# Reading the interface between a minibinder and ribosomal protein uL23c

The target is large ribosomal subunit protein uL23c from Rhodophyta.

Target sequence: MILNKKISNIIDIIKYPIITDKTTKDIENNIYCFQVDKNSNKKEIKIAVENTFNVKVDKINTSIYPTKTKRVGKFKGTITKYKKAIIKLKNSYTINLFESD

Starting minibinder sequence: PELTPKAKEFMRRYAGGSYTAESLERGFNYLFDKFDREPDAFTLEDAEIMLNIARYLVSIAKSKEDLIAYRIQVYKMRKIVELFREAQ

All structures and binding outcomes here come from computed models of the complex, not from measurement.

## The far end of helix 4 and the loop after helix 2

The first variant changes binder Leu83 to Trp, and its predicted binding is impaired. Leu83, on helix 4, rests against target Lys6, whose long carbon stem can pack with a hydrophobic neighbor. With tryptophan, the binder cannot be placed reliably on the target. The large ring may not fit, though there is no dependable structure to confirm this.

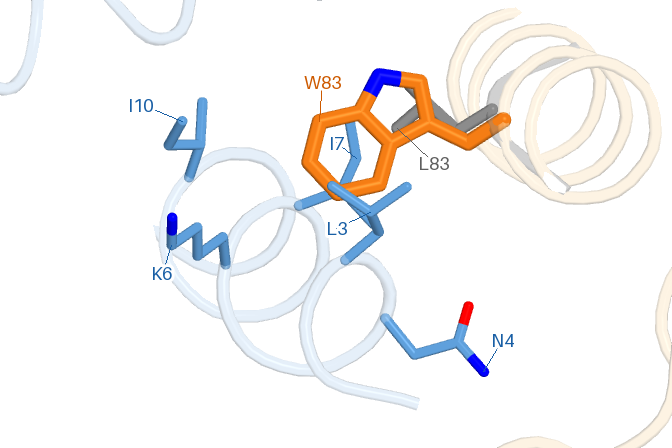
Binder Leu83 to Trp, with the old side chain in gray, the new one in orange, and target residues including Lys6 and Ile7 in blue. Dashes in these pictures mark polar contacts in a single prediction; the text goes by what most predictions agree on, which may be fewer bonds.

After binder Pro39 to Ile, predicted binding is about unchanged. This loop proline only grazes target Asn4, whereas isoleucine lies against target Lys5. The binder also shifts, and its Phe32 and Phe35 lose their packing on target Ile11 while other contacts form. Gains and losses may cancel, and the starting design stays.

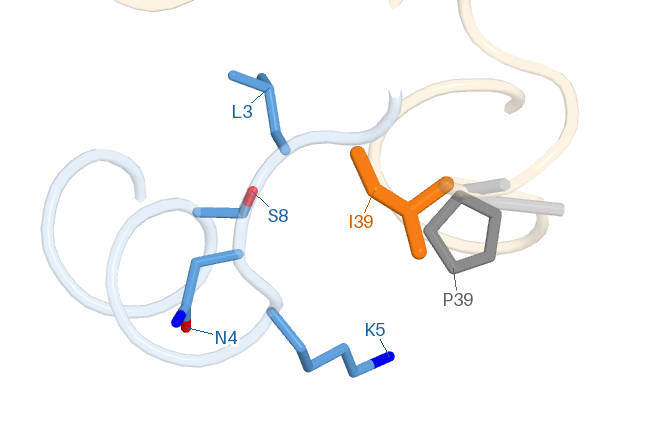
Binder Pro39 to Ile, with target Leu3, Asn4, Lys5 and Ser8.

Leu83 to Ala is predicted to make a looser binder than the starting design. Alanine removes most of the side chain that meets target Lys6, and again no trustworthy arrangement of the complex emerges. Since both a larger and a smaller residue fare worse, the site seems to favor something of leucine's size.

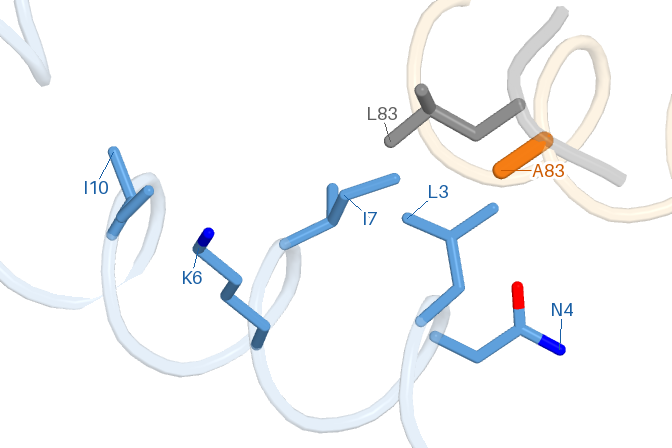
Binder Leu83 to Ala, with target Lys6, Ile7 and Ile10.

## The hydrophobic faces of helices 4 and 2

Under binder Ile72 to Leu, predicted affinity goes up. Isoleucine, on helix 4, contacts target Tyr16, Pro17 and Phe34, all in strands, while leucine reaches target Ile14 and Phe53 instead. Nearby, binder Arg71 gains a hydrogen bond to the backbone of target Leu97, and binder Tyr75 packs against that same residue. Changing shape at constant size may help this stretch of helix settle. The variant becomes the best design so far.

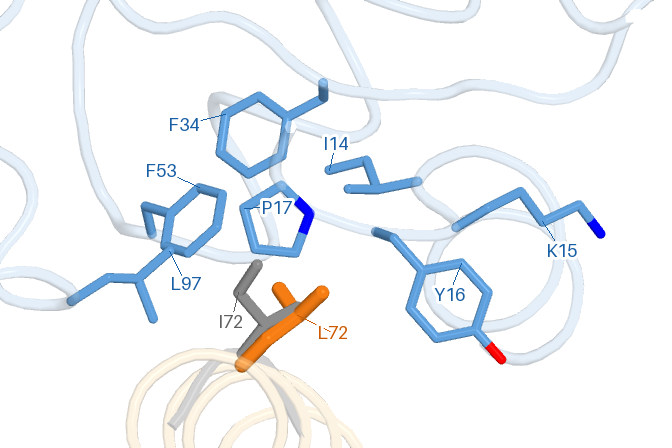
Binder Ile72 to Leu, with target Ile14, Tyr16, Pro17, Phe34 and Phe53.

The variant with binder Phe35 to Met is essentially unchanged in modelled binding. From helix 2, the ring covers target Asn4, Ile7, Ser8 and Ile11, and methionine keeps only the isoleucines. This suggests that the hydrophobic contacts are the useful ones and that a flexible chain can supply them. Phe35 is retained.

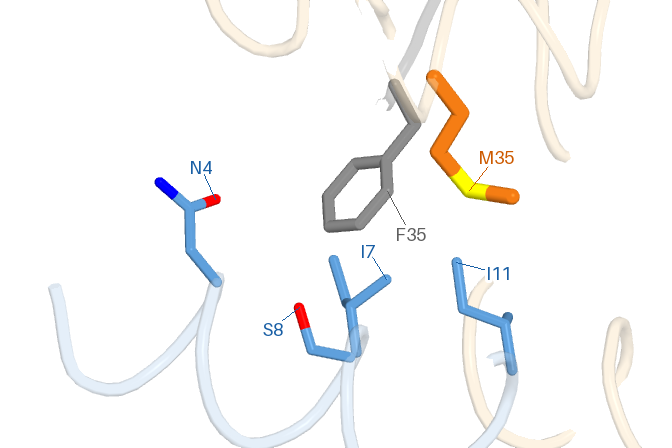
Binder Phe35 to Met, with target Asn4, Ile7, Ser8 and Ile11.

Computed binding after binder Leu72 to Val is about the same, so leucine stays. Valine touches target Pro17 in place of Ile14 and Phe53. Binder Tyr75 loses target Leu97, but binder Glu65 and Leu67 pick up target Ile19 and Phe98, respectively, which may compensate. Valine branches next to the backbone just as isoleucine does, so that feature alone cannot explain leucine's advantage over isoleucine.

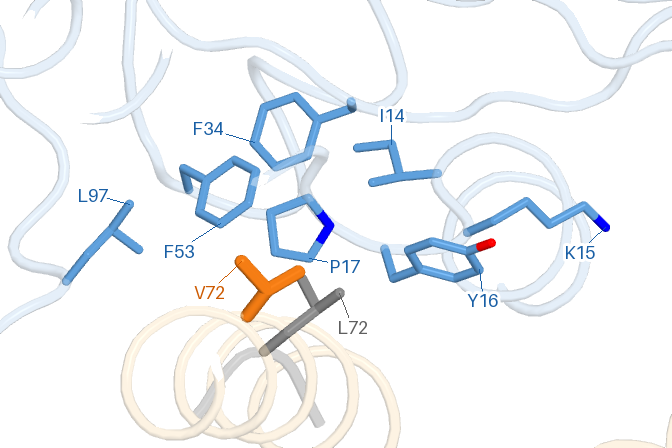
Binder Leu72 to Val, with target Ile14, Pro17 and Phe53.

Ile80 to Val, on helix 4, is expected to make a tighter binder. Both side chains sit against target Ile7, Ile10 and Ile11, so the local contacts do not explain the gain. Elsewhere, binder Ala69 meets target Tyr16, and binder Asp36 comes near the similarly charged target Asp12. Perhaps the smaller side chain lets the helix seat better. Val80 joins Leu72 in the best design so far.

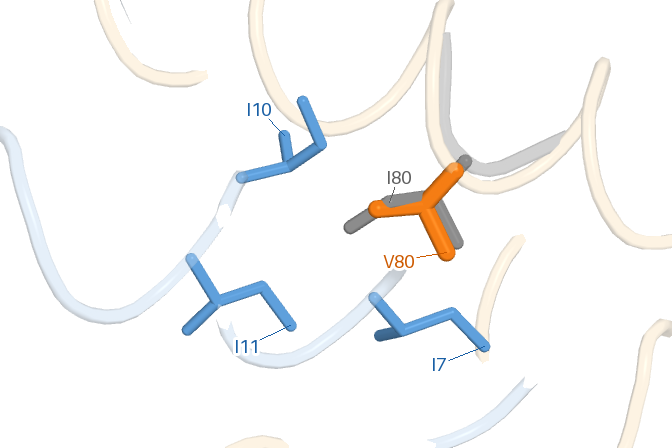
Binder Ile80 to Val, with target Ile7, Ile10 and Ile11.

## Charges around the rim

With binder Lys64 to Leu, predicted affinity holds steady. Either residue at this helix 4 position only brushes target Phe98, so the added hydrophobicity has little to work with. Farther away, binder Asp36 gains a salt bridge to target Lys5, while binder Lys76 and Lys79 lose contact with target Ile10. The mutation is not kept.

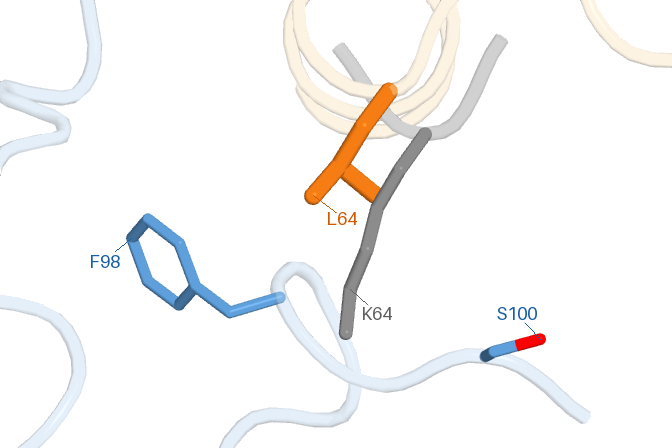
Binder Lys64 to Leu, with target Phe98 and Ser100.

The variant carrying binder Asp40 to Tyr is predicted to bind about as well as the best design so far. The loop aspartate forms a hydrogen bond with target Asn4, whereas tyrosine only skims target Met1 and Asn4. A hydrogen bond at the rim competes with water, which may be why losing it costs so little. Asp40 stays.

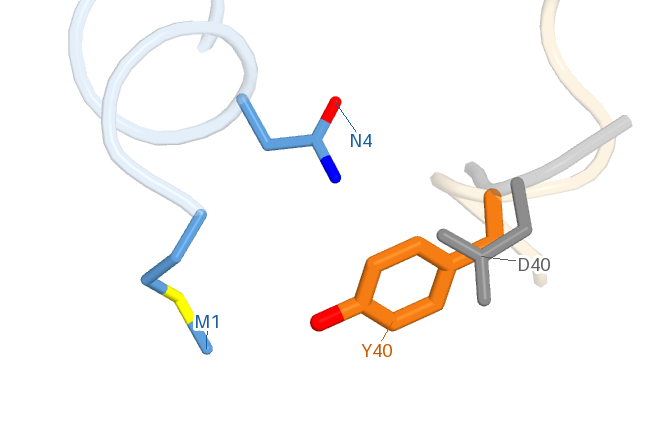
Binder Asp40 to Tyr, with target Met1 and Asn4.

After binder Leu83 to Asp, predicted binding is reduced. In the best design so far, leucine lies against both Lys6 and Ile7 of the target. Aspartate forms a salt bridge with that lysine but gives up the packing. An opposite charge looks like a natural partner for lysine, yet here it apparently cannot repay the loss of hydrophobic contact.

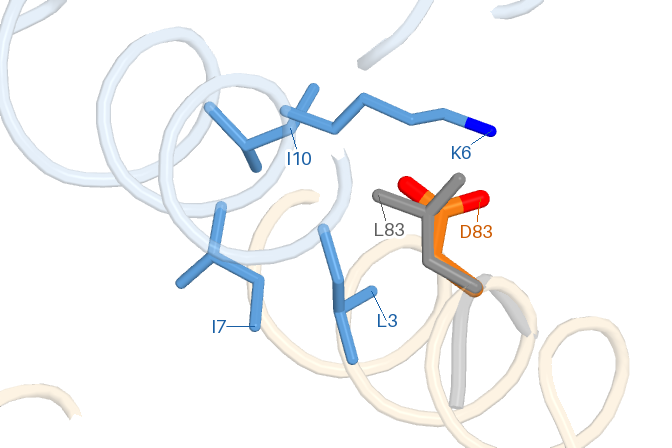
Binder Leu83 to Asp, with target Leu3, Lys6, Ile7 and Ile10.

Under binder Asp40 to Glu, computed affinity stays level. Glutamate keeps the charge and adds a carbon, but it loses the hydrogen bond to target Asn4 and finds no lasting partner. Aspartate is retained, although both replacements suggest that its bond is dispensable.

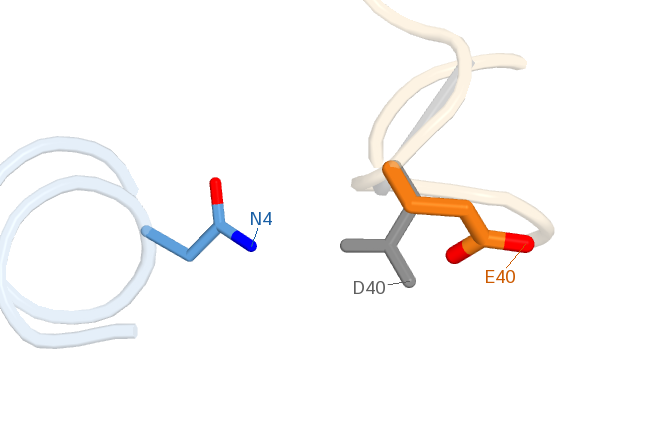
Binder Asp40 to Glu, with target Asn4.

## The middle of helix 4 and the flanking loop

The variant with binder Tyr75 to His shows little change in predicted binding. Tyrosine contacts target Phe53 and Leu97 and forms a hydrogen bond to the backbone of target Asn96. Histidine loses the leucine contact but preserves the rest, so a smaller polar ring seems sufficient. The design keeps tyrosine.

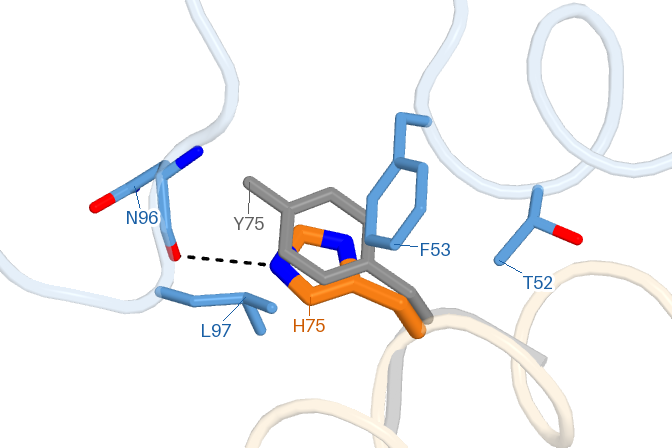
Binder Tyr75 to His, with target Phe53, Asn96 and Leu97.

Modelled binding after binder Pro39 to Asn is weaker. Neither residue makes much contact with target Asn4, but other contacts disappear: binder Phe32 with target Ile11, binder Asp40 with target Asn4, and binder Lys76 with target Ile10. Proline and the tolerated isoleucine both restrict the backbone more than asparagine does, so a slacker loop is one possible cause.

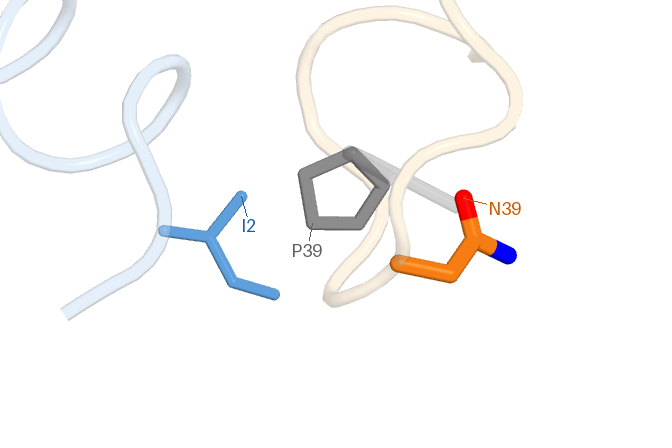
Binder Pro39 to Asn near target Ile2, with the old binder laid onto the new pose.

Lys76 to Tyr is predicted to make a far looser binder. This helix 4 lysine lies along target Ile10 and Ile11 and forms hydrogen bonds to the backbone of target Ile11 and Ile14. The tyrosine variant yields no reliable bound structure. Lysine combines a flexible carbon stem with an amino tip suited to backbone carbonyls, and a rigid ring probably cannot reproduce that arrangement.

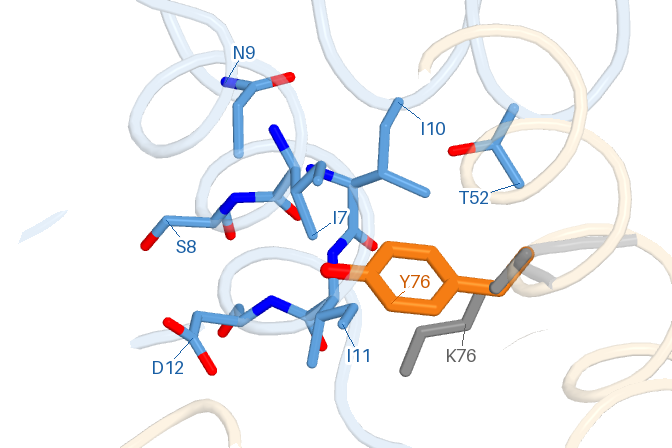
Binder Lys76 to Tyr, with the variant laid onto the earlier design's pose beside target Ile10, Ile11 and Asp12.

Under binder Leu72 to Phe, predicted affinity drops sharply. The ring keeps target Ile14 and Phe53 and adds target Tyr16, Pro17 and Phe34. However, binder Ile68 loses target Pro17, and binder Arg71 loses both its packing and its hydrogen bond with target Leu97. Bulkier than the other residues tried here, phenylalanine may wedge its neighbors away. One side chain can touch more of the target while the interface as a whole suffers.

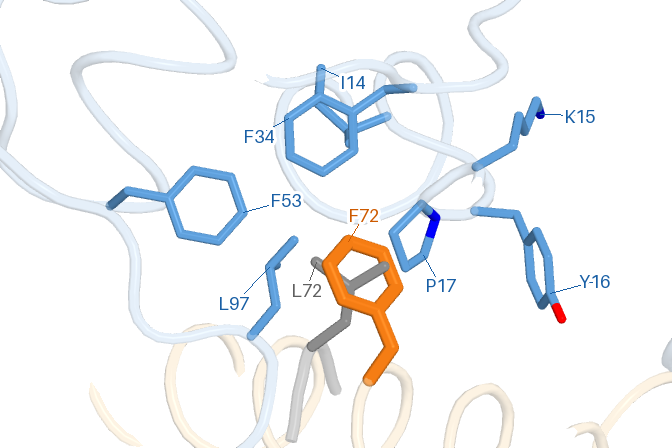
Binder Leu72 to Phe, with target Ile14, Tyr16, Pro17, Phe34, Phe53 and Leu97.

The variant with binder Lys79 to Asn has impaired binding in the prediction. Lysine extends from helix 4 across target Ile10 and Asn51. The shorter asparagine trades that packing for hydrogen bonds to the backbone of target Asn51 and Thr52. As with aspartate at binder position 83, new polar contacts appear to be worth less than the packing they replace.

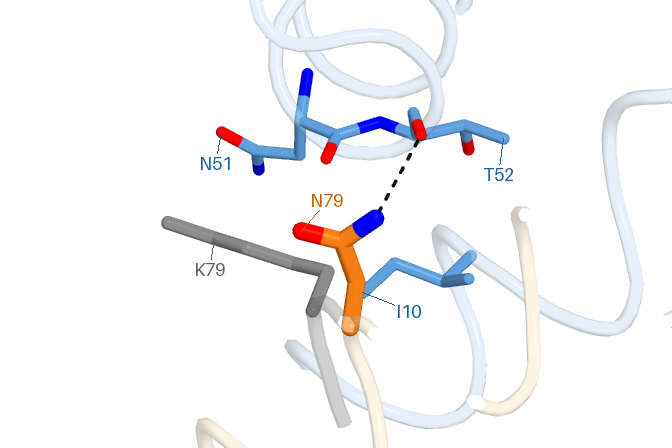
Binder Lys79 to Asn, with target Ile10, Asn51 and Thr52.

## The borders of the hydrophobic patches

After binder Ile68 to Gln, expected binding is about unchanged. Isoleucine, early in helix 4, contacts target Pro17, Ile19, Leu97 and Phe98. Glutamine still reaches target Ile19 and Phe98, presumably through the carbons below its amide, and that seems to be enough. Ile68 remains.

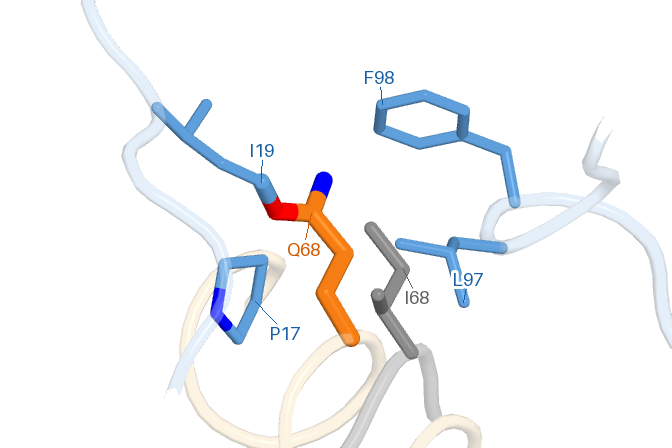
Binder Ile68 to Gln, with target Pro17, Ile19, Leu97 and Phe98.

Phe32 to Gln, on helix 2, is predicted to make a much tighter binder. Both residues rest on target Ile11, and the added contact lies elsewhere, between binder Leu72 and target Leu97. These contacts do little to explain so large a gain. Glutamine may better suit a spot where hydrophobic target Ile11 adjoins charged Asp12. Gln32 is carried forward in the best design so far.

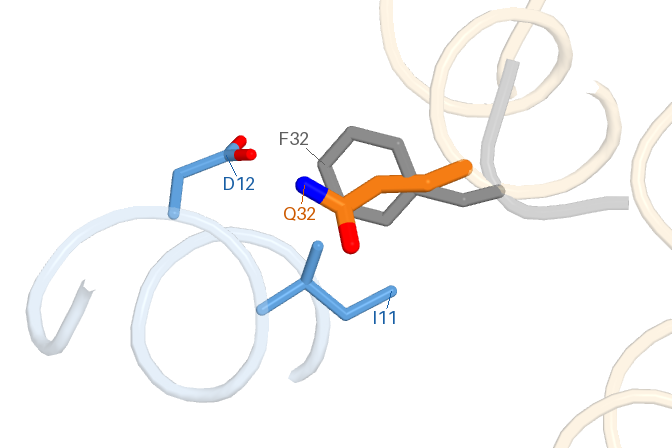
Binder Phe32 to Gln, with target Ile11 and Asp12.

With binder Leu83 to Val, computed affinity goes down. Valine still meets target Lys6 but no longer reaches target Ile7. New contacts elsewhere, including binder Lys76 with target Thr52, do not make up the difference. Hydrophobic character alone seems insufficient without leucine's reach, and Leu83 stays.

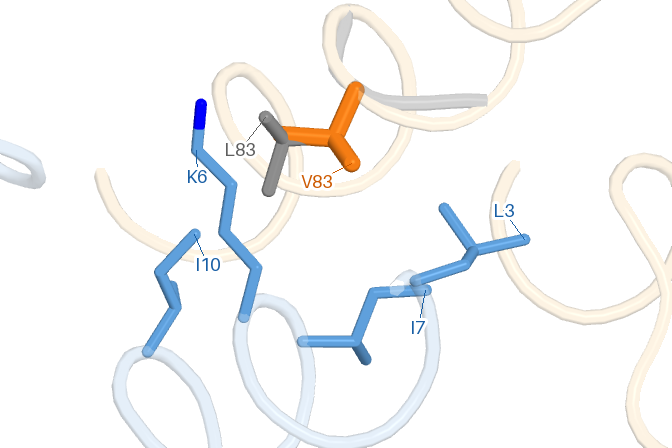
Binder Leu83 to Val, with target Leu3, Lys6, Ile7 and Ile10.

## The interface as a whole

The best design overall combines Phe32 to Gln, Ile72 to Leu and Ile80 to Val. Its predicted binding is far better than that of the starting design, and its interface is modelled with confidence.

Final sequence: PELTPKAKEFMRRYAGGSYTAESLERGFNYLQDKFDREPDAFTLEDAEIMLNIARYLVSIAKSKEDLIAYRLQVYKMRKVVELFREAQ

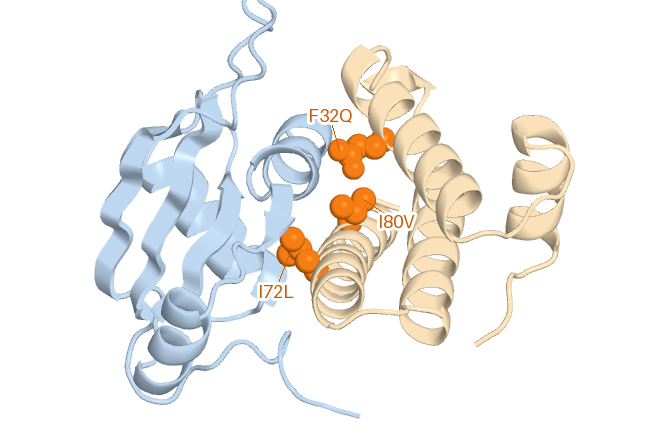
The whole final complex, with the target in pale blue, the binder in pale orange, and the side chains that differ from the start as orange spheres.

The predictions favor a binder that lays helix 4 across the target's hydrophobic surface, from Ile7, Ile10 and Ile11 to Phe53 and Leu97, using aliphatic side chains of well-matched size. On the binder, that means leucine or valine at 72, valine at 80 and leucine at 83. Lysine is favored at binder positions 76 and 79, where its stem provides packing and, at 76, its tip can bond to the target backbone. Beside helix 4, the models prefer glutamine at 32 and accept proline or isoleucine at 39.

Binder positions 35, 40, 64, 68 and 75 tolerate the replacements tried. The predictions argue against bulky rings at 72, 76 and 83, shorter side chains at 83, asparagine at 39, and giving up packing at 79 or 83 in exchange for a hydrogen bond or salt bridge.